Designing an antibody Fv against bacterial 8-oxo-dGTP diphosphatase

The target is bacterial 8-oxo-dGTP diphosphatase: MNIISVSAGIILNDRKEILLTERISTDKIFSGWEFPGGKLEKDENAEQALIRELKEELNVLVKVESYCLDAIHHYPNISVNLTAFYCRIVSGEPNLIVHNGLKWVKYNELLSYQLLPADIPIAKKIIEDFKNAKN

The starting Fv, with VH and VL each numbered sequentially: VH: EVQLVESGGGLVQPGRSLRLSCTASGFDLEDYWIDWVRQAPGKGLEWVAEIANIVRKGHTEYAESVKGRFTISRDDSKSIVYLQMNSLRTEDTALYYCTRAILDYKSLEDRDGMDVWGKGTTVTVSS VL: DIQMTQSPSSVSASVGDRVTITCRASQSILRNLNWYQQKPGKAPKLLIYKARRLESGVPSRFSGSGSGTDFTLTISSLQPEDFASYFCQQDKRFPLTFGGGTKVEME

The predicted pose of the binder on its target:
């Protein structure tokens, strides 16, 4: 059983909107929204991987603010562990380098997007966190 | 060891049929996209067909030059991918490679570059 | 269909030289671009995927750059084992398409 470690960024702007990015499959039949990030490389921890991936994929420098959760998603023979962090952009503007689209989304609208399966638990945790912060 | 081994090539006359096999070992075939790529003598690489993994329910795609004549299929229980080639033409003469694509690590619903290649099997279509 | 144009078609170089190969897509493929090395009589070998990501086991002298339509493979200091043909390939849209190849040969 293989487990692949991936980092994911919950990027907040000044309006407390969260950045979602879109993948479209080569055959154009599937599209899915995700929290951007990528696979850990050798000798990286999850925060290091996130900072590197967001620079590479969006051309932004981020500051990691806090841990959100680890979400494990099981496919038939492979599992993906997403380690998600809340973060903010400290320089640059997100642009489309590898993604097919991007949107700034209010926390209570996250689940109206077709998220990748592994990202759904992250969205649910964000909604819970924002609701708890209001009380 | 991760391997792909092609077989079933040979000399055939135009209009005839041939079935290539690609036997996978060292990994779970059902998780991966498999492509056929061919290379005519002294020429470059040409993509022929792809079959998607179990998550994408084995969706197939074909190059226009082979559409309607070739059929890619998979038998994951035997760890084999097939290329059925009907109505062969002289321009189908090539070394045929079976390839495995890297998984999109986050979704397993898309593919990246071809990280494993077999040694190829030669198909010669000549009268 | 997305046409991939490679240049140059061949280059003569010496061990230690910096070699640059370019690949141009007929429309934007973002970073859906792979590079392969092929030696005579051998199957192609993946060097770089997603334009810039080095495949496991590939020496760090190989690097990729670019996005959109213009891409570059660079060999920072050519080694004897690097004399080979190099192909780019896009996987943004079907049909998957390869560049025409670049032969790197000894001067």
């Amino acid at each position: 059983m293989n487990i692949i470690s991936v980092s994911a960024g919950i990027i907040l702007n000044d309006r407390k909107e969260i950045l979602l990015t879109e993948r479209i499959s080569t055959d154009k039949i599937f599209s899915g929204w995700e929290f951007p990030g990528g696979k850990l490389e050798k000798d990286e921890n999850a925060e290091q991987a996130l900072i590197r991936e967001l620079k590479e994929e969006l051309n932004v420098l981020v500051k990691v603010e806090s841990y959100c959760l680890d979400a494990i998603h099981h496919y038939p023979n492979i599992s993906v562990n997403l380690t998600a962090f809340y973060c903010r952009i400290v320089s640059g503007e997100p642009n489309l380098i590898v993604h097919n689209g991007l949107k700034w989304v209010k926390y209570n609208e996250l689940l109206s997007y077709q998220l990748l399966p592994a990202d759904i638990p992250i969205a649910k945790k964000i909604i819970e966190d924002f609701k708890n912060a209001k009380n | 060891e991760v391997q792909l081994v092609e077989s079933g090539g040979g000399l055939v006359q135009p209009g005839r049929s041939l079935r290539l096999s690609c036997t996978a070992s060292g990994f779970d075939l059902e998780d991966y996209w498999i492509d056929w790529v061919r290379q005519a003598p002294g020429k470059g690489l040409e993509w022929v067909a792809e079959i998607a993994n179990i998550v994408r329910k084995g969706h197939t795609e074909y190059a226009e030059s082979v559409k309607g004549r070739f059929t890619i299929s998979r038998d994951d229980s035997k760890s084999i991918v097939y290329l059925q080639m009907n109505s062969l033409r002289t321009e189908d003469t090539a070394l045929y490679y079976c390839t495995r694509a890297i998984l999109d690590y986050k979704s397993l619903e898309d593919r990246d570059g071809m990280d494993v290649w077999g040694k190829g099997t030669t198909v010669t279509v000549s009268s | 269909d997305i046409q991939m144009t490679q240049s140059p078609s061949s280059v003569s170089a010496s061990v230690g030289d910096r070699v640059t190969i370019t690949c141009r897509a007929s429309q934007s493929i973002l970073r859906n671009l792979n590079w392969y090395q092929q030696k005579p009589g051998k199957a192609p070998k993946l060097l770089i995927y997603k334009a810039r990501r080095l495949e496991s086991g590939v020496p760090s002298r190989f690097s990729g750059s670019g996005s959109g339509t213009d891409f570059t493979l660079t060999i920072s200091s050519l080694q004897p084992e690097d004399f080979a043909s190099y192909f780019c390939q896009q996987d943004k849209r079907f049909p998957l398409t390869f560049g025409g190849g670049t032969k790197v040969e000894m001067e």

Every verdict on binding comes from a computed assessment of a modelled interface, so neither structures nor outcomes are measured.

Problem: Trial 1 makes VH Y105L+L108R in CDR-H3. How does the design respond?

Solution: It is predicted to bind far more weakly, and the start remains the running best. VH Tyr105 originally rests against target Ile4 and Lys39, and VH Leu108 against target Tyr75. The variant cannot be placed reliably, so its contacts are unknown. A charge in a hydrophobic spot may be costly, but neither swap is tested alone.

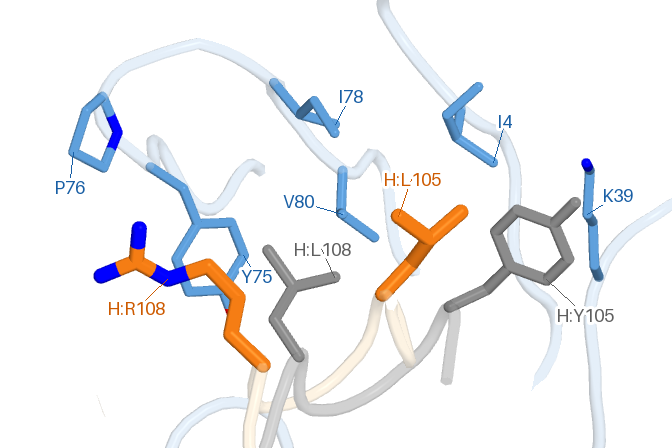
VH Y105L+L108R near target Ile4, Lys39 and Tyr75, with old side chains gray, new ones orange and target residues blue. In every panel, a dashed line is a polar contact in that particular model; only those that persist from model to model count as bonds in the text.

Problem: What if trial 2 replaces charges in CDR-H1 and CDR-H3 with hydrocarbon, through VH E30L+K106I?

Solution: The predicted loss is large, and the pair is dropped. VH Glu30 normally hydrogen bonds to target Asn77, while VH Lys106 forms salt bridges with target Glu34 and Asp119 and bonds to the Phe35 backbone. No dependable model emerges, but neither new side chain could make such bonds.

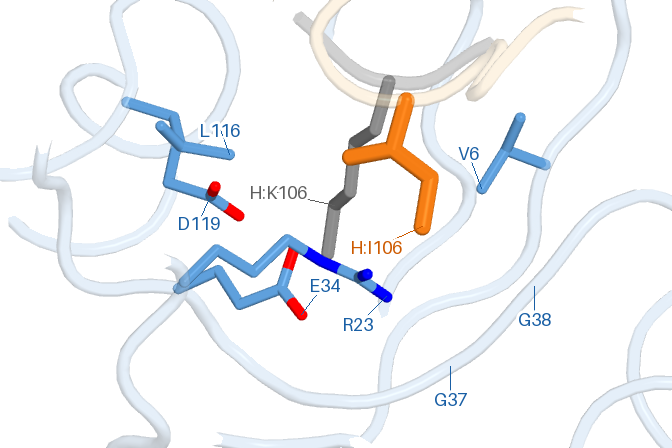
VH K106I near target Glu34, Leu116 and Asp119.

Problem: Trial 3 lengthens a CDR-H3 acid with VH D104E. Does the extra reach matter?

Solution: Predicted binding is essentially unchanged, so aspartate stays. Either acid forms a salt bridge with target Arg23, suggesting some latitude in length.

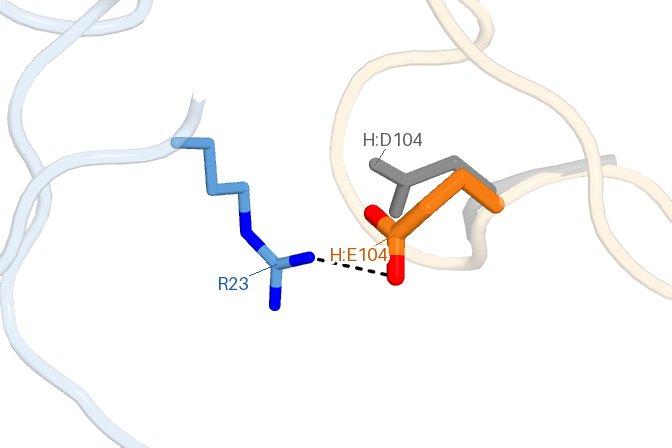
VH D104E beside target Arg23.

Problem: What comes of exchanging one CDR-L2 base for another in trial 4, VL R53K?

Solution: Predicted affinity holds about level, and arginine is retained. VL Arg53 forms salt bridges with target Glu53 and Glu57, whereas lysine only grazes target Glu53 and Glu56. Those bridges apparently add little overall.

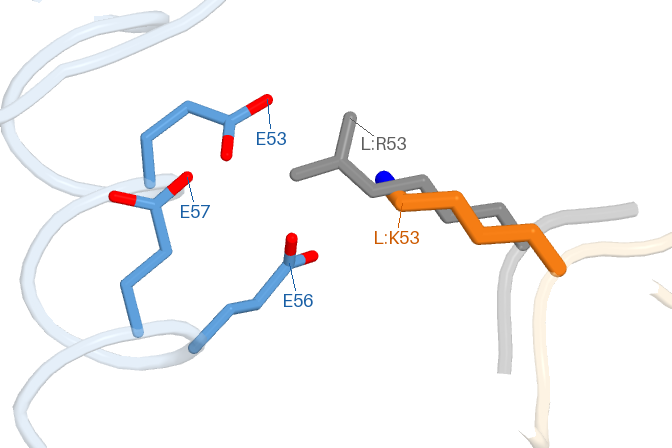
VL R53K near target Glu53, Glu56 and Glu57.

Problem: Trial 5 turns a CDR-H3 acid into an aromatic residue with VH E109Y. What follows?

Solution: The swap is predicted to stabilize the complex and enters the running best. Glutamate lies against target Phe30, and tyrosine keeps that contact while reaching target Pro117. These nonpolar rings probably suit an uncharged neighbor better than a carboxylate.

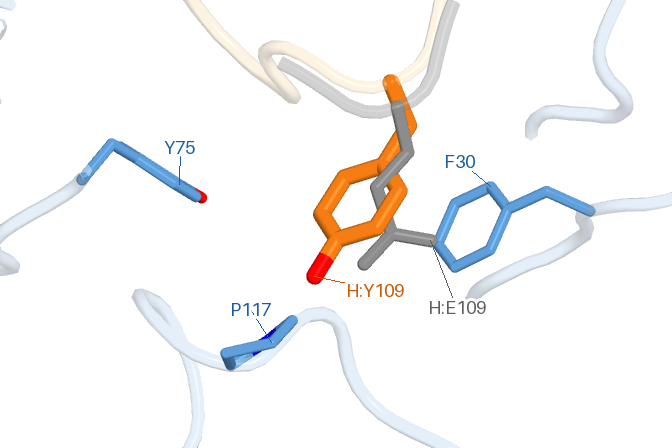
VH E109Y among target Phe30, Tyr75 and Pro117.

Problem: How does trial 6, VH K106R+L108G in CDR-H3, compare with this running best?

Solution: It is a poorer predicted binder and is set aside. VH Arg106 forms salt bridges with target Glu34 and Asp119, but VH Gly108 gives up most of leucine's contact with target Tyr75. CDR-H1 also loses contacts with target Asn77. Glycine may remove useful bulk and loosen the loop, although the paired swaps leave that uncertain.

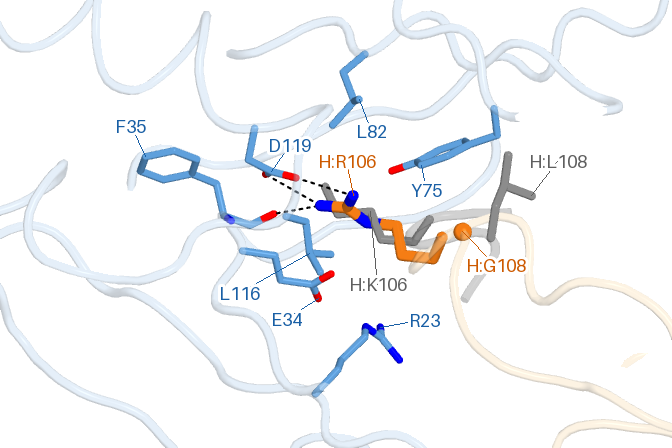
VH K106R+L108G near target Glu34, Tyr75 and Asp119.

Problem: Trial 7 makes VH K106V alone. What does a short, branched side chain do here?

Solution: Predicted binding is reduced, so lysine remains. Valine touches target Val6, and its backbone bonds to target Tyr75, but lysine's links to target Glu34, Phe35 and Asp119 disappear. This acidic pocket seems to prefer a long hydrogen bond donor.

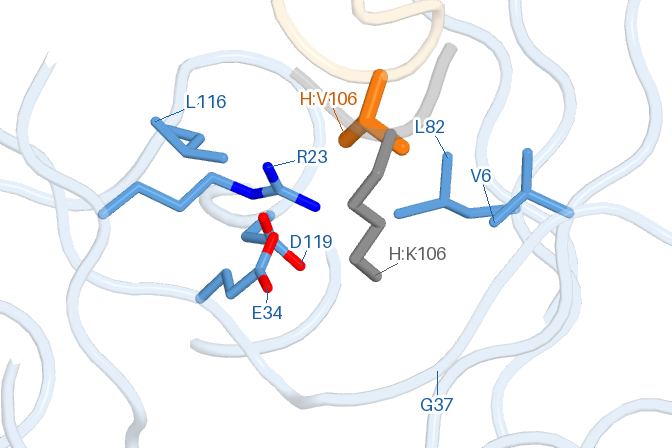
VH K106V near target Val6, Glu34 and Asp119.

Problem: Trial 8 combines VH D104P+D112L in CDR-H3 with VL R93I in CDR-L3. What is the effect of removing these charges?

Solution: The combination is predicted to destabilize the complex and is discarded. VH Pro104 loses the salt bridge to target Arg23, VH position 112 has no lasting contact either way, and VL Ile93 still leans on target Lys28. VH Lys106 and Ser107 lose contacts with target Glu34 and Tyr75, respectively, hinting at a reshaped CDR-H3.

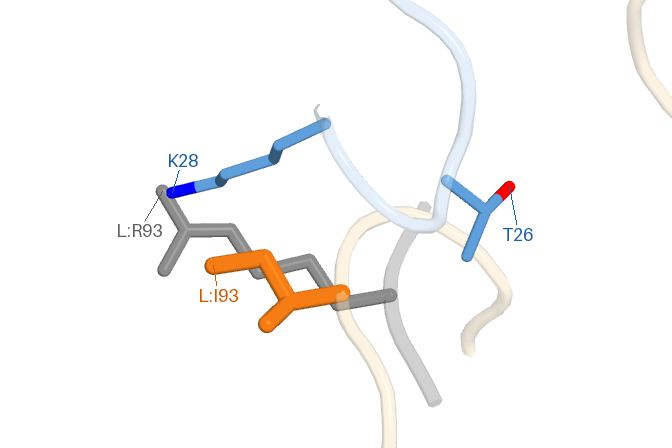
VL R93I near target Thr26 and Lys28.

Problem: What happens when trial 9 joins VH K106R to VL N32R+F94M, in CDR-L1 and CDR-L3?

Solution: The design is predicted to bind more tightly and becomes the running best. VH Arg106 keeps lysine's bonds to target Phe35 and Asp119, adding a salt bridge to target Glu34 and contact with Leu82. VL Arg32 hydrogen bonds to target Thr26, where asparagine had no steady partner. VL Met94 sits against target Thr26 and Asp27 as phenylalanine did, and adds a bond between its own backbone and that of Thr26. This trial alone cannot divide the credit.

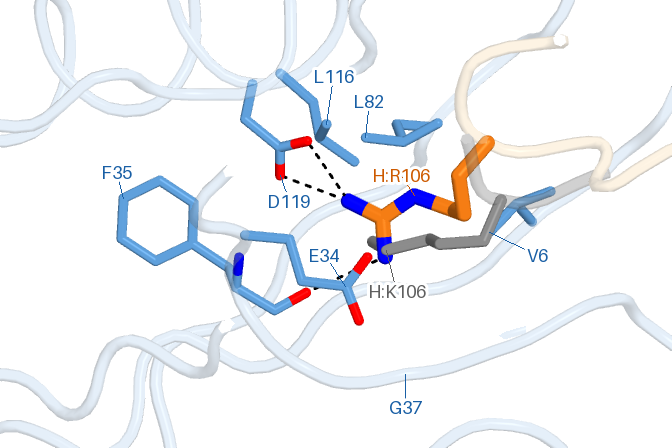
VH K106R among target Glu34, Phe35, Leu82 and Asp119.

Problem: Trial 10 pairs VH D28I in CDR-H1 with VL R93T in CDR-L3. Which way does the prediction move?

Solution: This is a predicted gain, and both swaps carry forward. VH Ile28 touches target Asn77, as aspartate did. VL Thr93 replaces a positive charge beside target Lys28 with a hydrogen bond to it. Relief of repulsion is plausible but unproven, especially as VL Lys92 now brings its own charge near Lys28, along with a backbone bond.

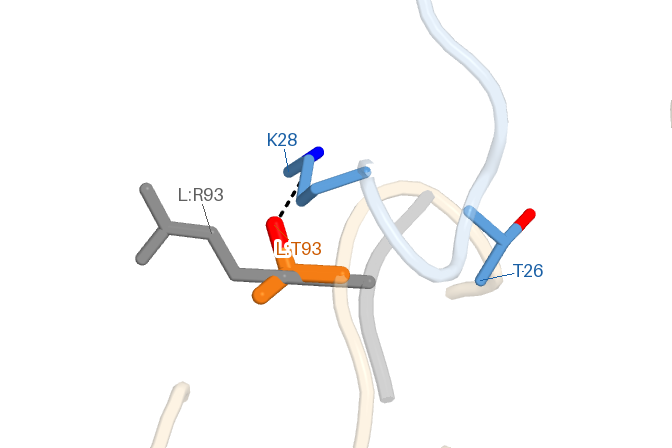
VL R93T beside target Thr26 and Lys28.

Problem: Trial 11, VH I54F+D110S, enlarges a CDR-H2 residue and trims one in CDR-H3. How does it fare?

Solution: Weaker binding is predicted, so neither is kept. VH Phe54 adds target Tyr75 to isoleucine's contact with target Pro76. VH Ser110, however, loses aspartate's contact with target Ser25 and its hydrogen bonds to Thr26. The extra packing probably fails to repay that loss.

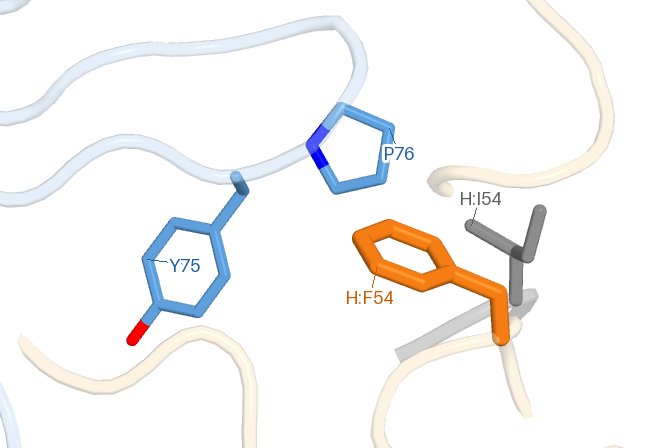
VH I54F beside target Tyr75 and Pro76.

Problem: What does trial 12 yield with VH R106Q+S107F in CDR-H3 and VL T93E in CDR-L3?

Solution: Predicted binding is about the same, and the running best stands. VH Gln106 gives up arginine's salt bridges but hydrogen bonds to target Glu57 and the Gly37 backbone. VH Phe107 spreads across target Arg23, Ile24, Ser25, Phe30 and Leu116, where serine made scant contact. VL Glu93 forms a salt bridge with target Lys28. Gains and losses may cancel.

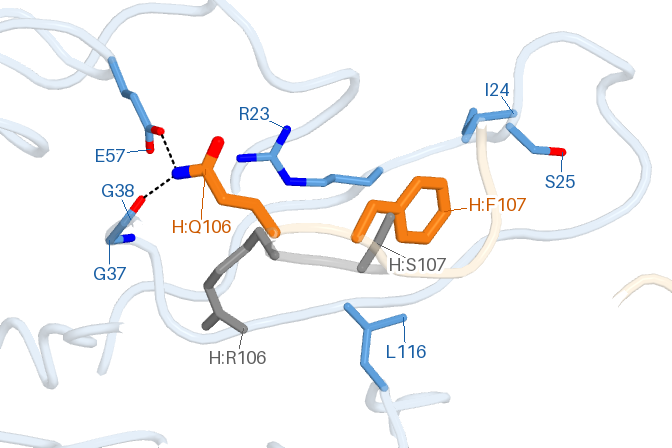
VH R106Q+S107F near target Arg23, Gly37, Glu57 and Leu116.

Problem: Trial 13 restores a starting CDR-L3 residue with VL M94F. Does it make a difference?

Solution: The reversal is a predicted loss, so methionine stays. Phenylalanine still meets target Thr26 and Asp27, but the backbone bond to Thr26 vanishes, and VH Ile54 and Val55 lose touch with target Pro76 and Tyr75. Flexible methionine may let the backbones settle together more easily than a rigid ring does.

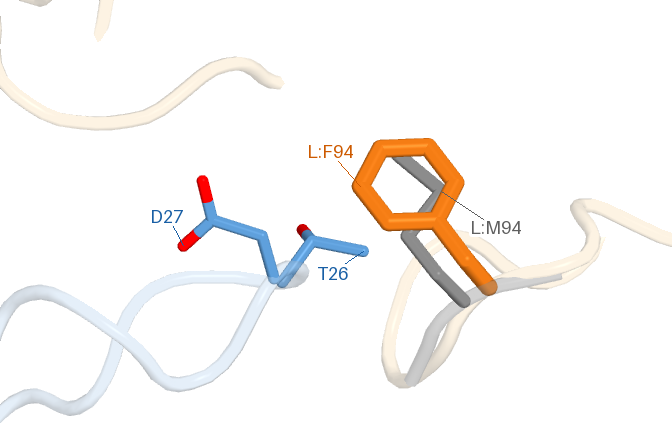
VL M94F beside target Thr26 and Asp27.

Problem: In trial 14, VH D104N+Y105I removes a charge and a ring from CDR-H3. What results?

Solution: Predicted affinity hardly moves, and the pair is not adopted. VH Asn104 only brushes target Arg23, losing the salt bridge, while VH Ile105 keeps target Ile4 but loses Lys39. Neither the charge nor the ring appears essential.

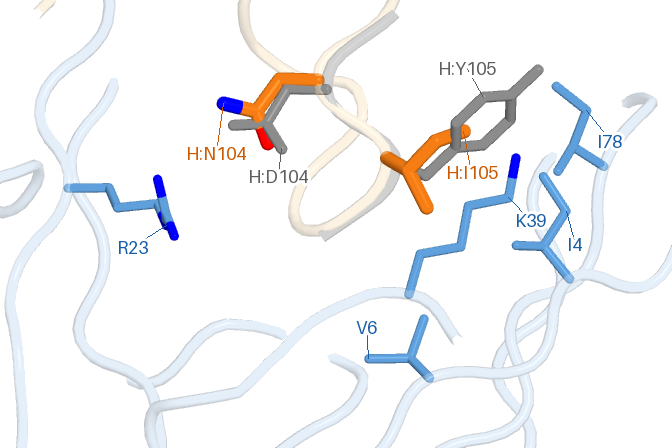
VH D104N+Y105I near target Ile4, Arg23 and Lys39.

Problem: Trial 15 makes VL R32N+R53Y. How does the design take these swaps in CDR-L1 and CDR-L2?

Solution: It becomes a poorer predicted binder, so both arginines remain. VL Asn32 loses the bond to target Thr26. VL Tyr53 exchanges salt bridges to target Glu53 and Glu56 for a hydrogen bond to Glu53 and contact with Lys39. CDR-H1 also sheds contacts with target Asn77 and Ile78, so the cause may extend beyond either site.

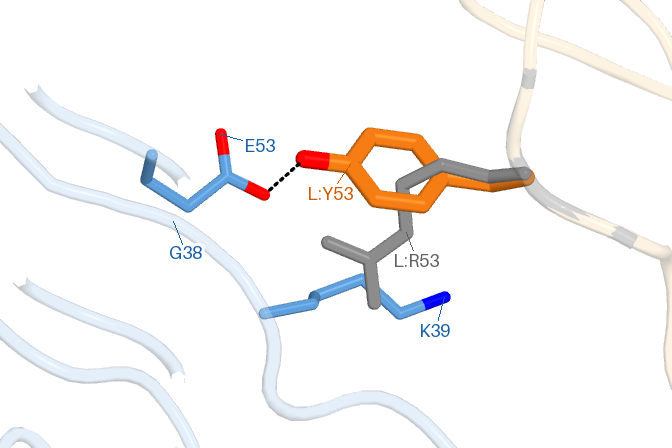
VL R53Y near target Gly38, Lys39 and Glu53, with the old binder overlaid on the new pose.

Problem: Trial 16 puts an aliphatic side chain in place of a CDR-H3 ring with VH Y109L. What is the outcome?

Solution: Predicted binding is roughly unchanged, and tyrosine is kept. Leucine still covers target Phe30 but misses Tyr75 and Pro117. The gain in trial 5 may therefore owe more to replacing the acid beside Phe30 than to tyrosine's reach.

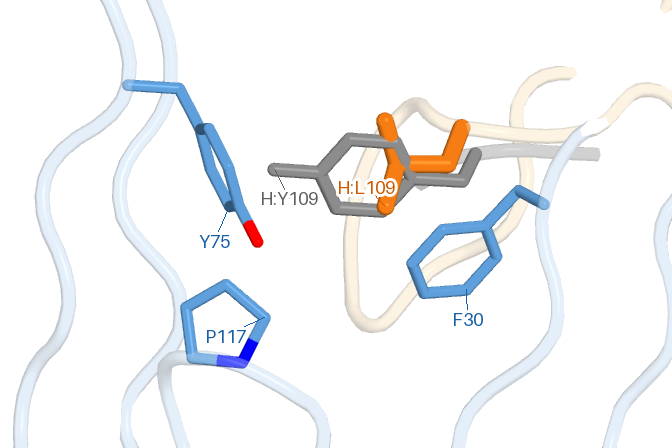
VH Y109L among target Phe30, Tyr75 and Pro117.

The overall best is the design from trial 10, carrying VH D28I+K106R+E109Y and VL N32R+R93T+F94M. It is a far better predicted binder than the start, and its interface is modelled with confidence.

Its sequence: VH: EVQLVESGGGLVQPGRSLRLSCTASGFILEDYWIDWVRQAPGKGLEWVAEIANIVRKGHTEYAESVKGRFTISRDDSKSIVYLQMNSLRTEDTALYYCTRAILDYRSLYDRDGMDVWGKGTTVTVSS VL: DIQMTQSPSSVSASVGDRVTITCRASQSILRRLNWYQQKPGKAPKLLIYKARRLESGVPSRFSGSGSGTDFTLTISSLQPEDFASYFCQQDKTMPLTFGGGTKVEME

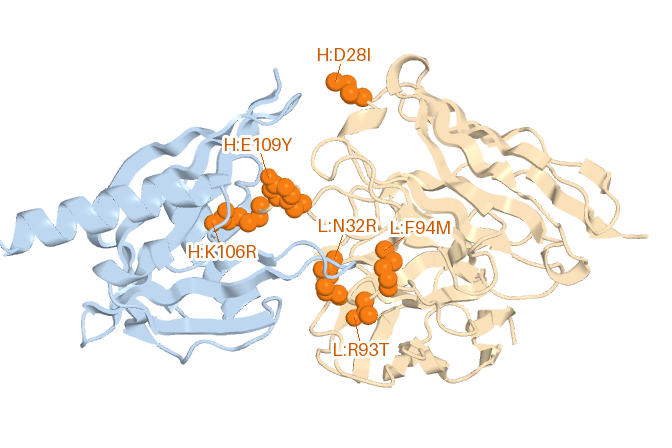
The final complex, with the target pale blue, the binder pale orange and side chains that differ from the start as orange spheres.

The predictions favor an interface built around CDR-H3. At VH position 106 they prefer a long hydrogen bond donor, such as arginine facing target Glu34 and Asp119, with glutamine tolerated alongside other swaps. VH position 109 suits tyrosine or leucine against target Phe30. VH Leu108 on target Tyr75 and the CDR-H1 contacts with target Asn77 look worth keeping, though that evidence comes from combined swaps.

They also favor a close fit to the target loop from Ser25 to Lys28. Methionine outperforms phenylalanine at VL position 94 in a direct comparison. Combined swaps support VH Asp110 and VL Arg32 as hydrogen bond partners for target Thr26, and threonine or glutamate at VL position 93 beside target Lys28.

VH positions 104 and 105 and VL position 53 allow some variation. The predictions argue against branched hydrocarbon side chains at VH 106 and, less certainly, against proline at VH 104, glycine or arginine at VH 108, and swaps that give up hydrogen bonds to target Thr26.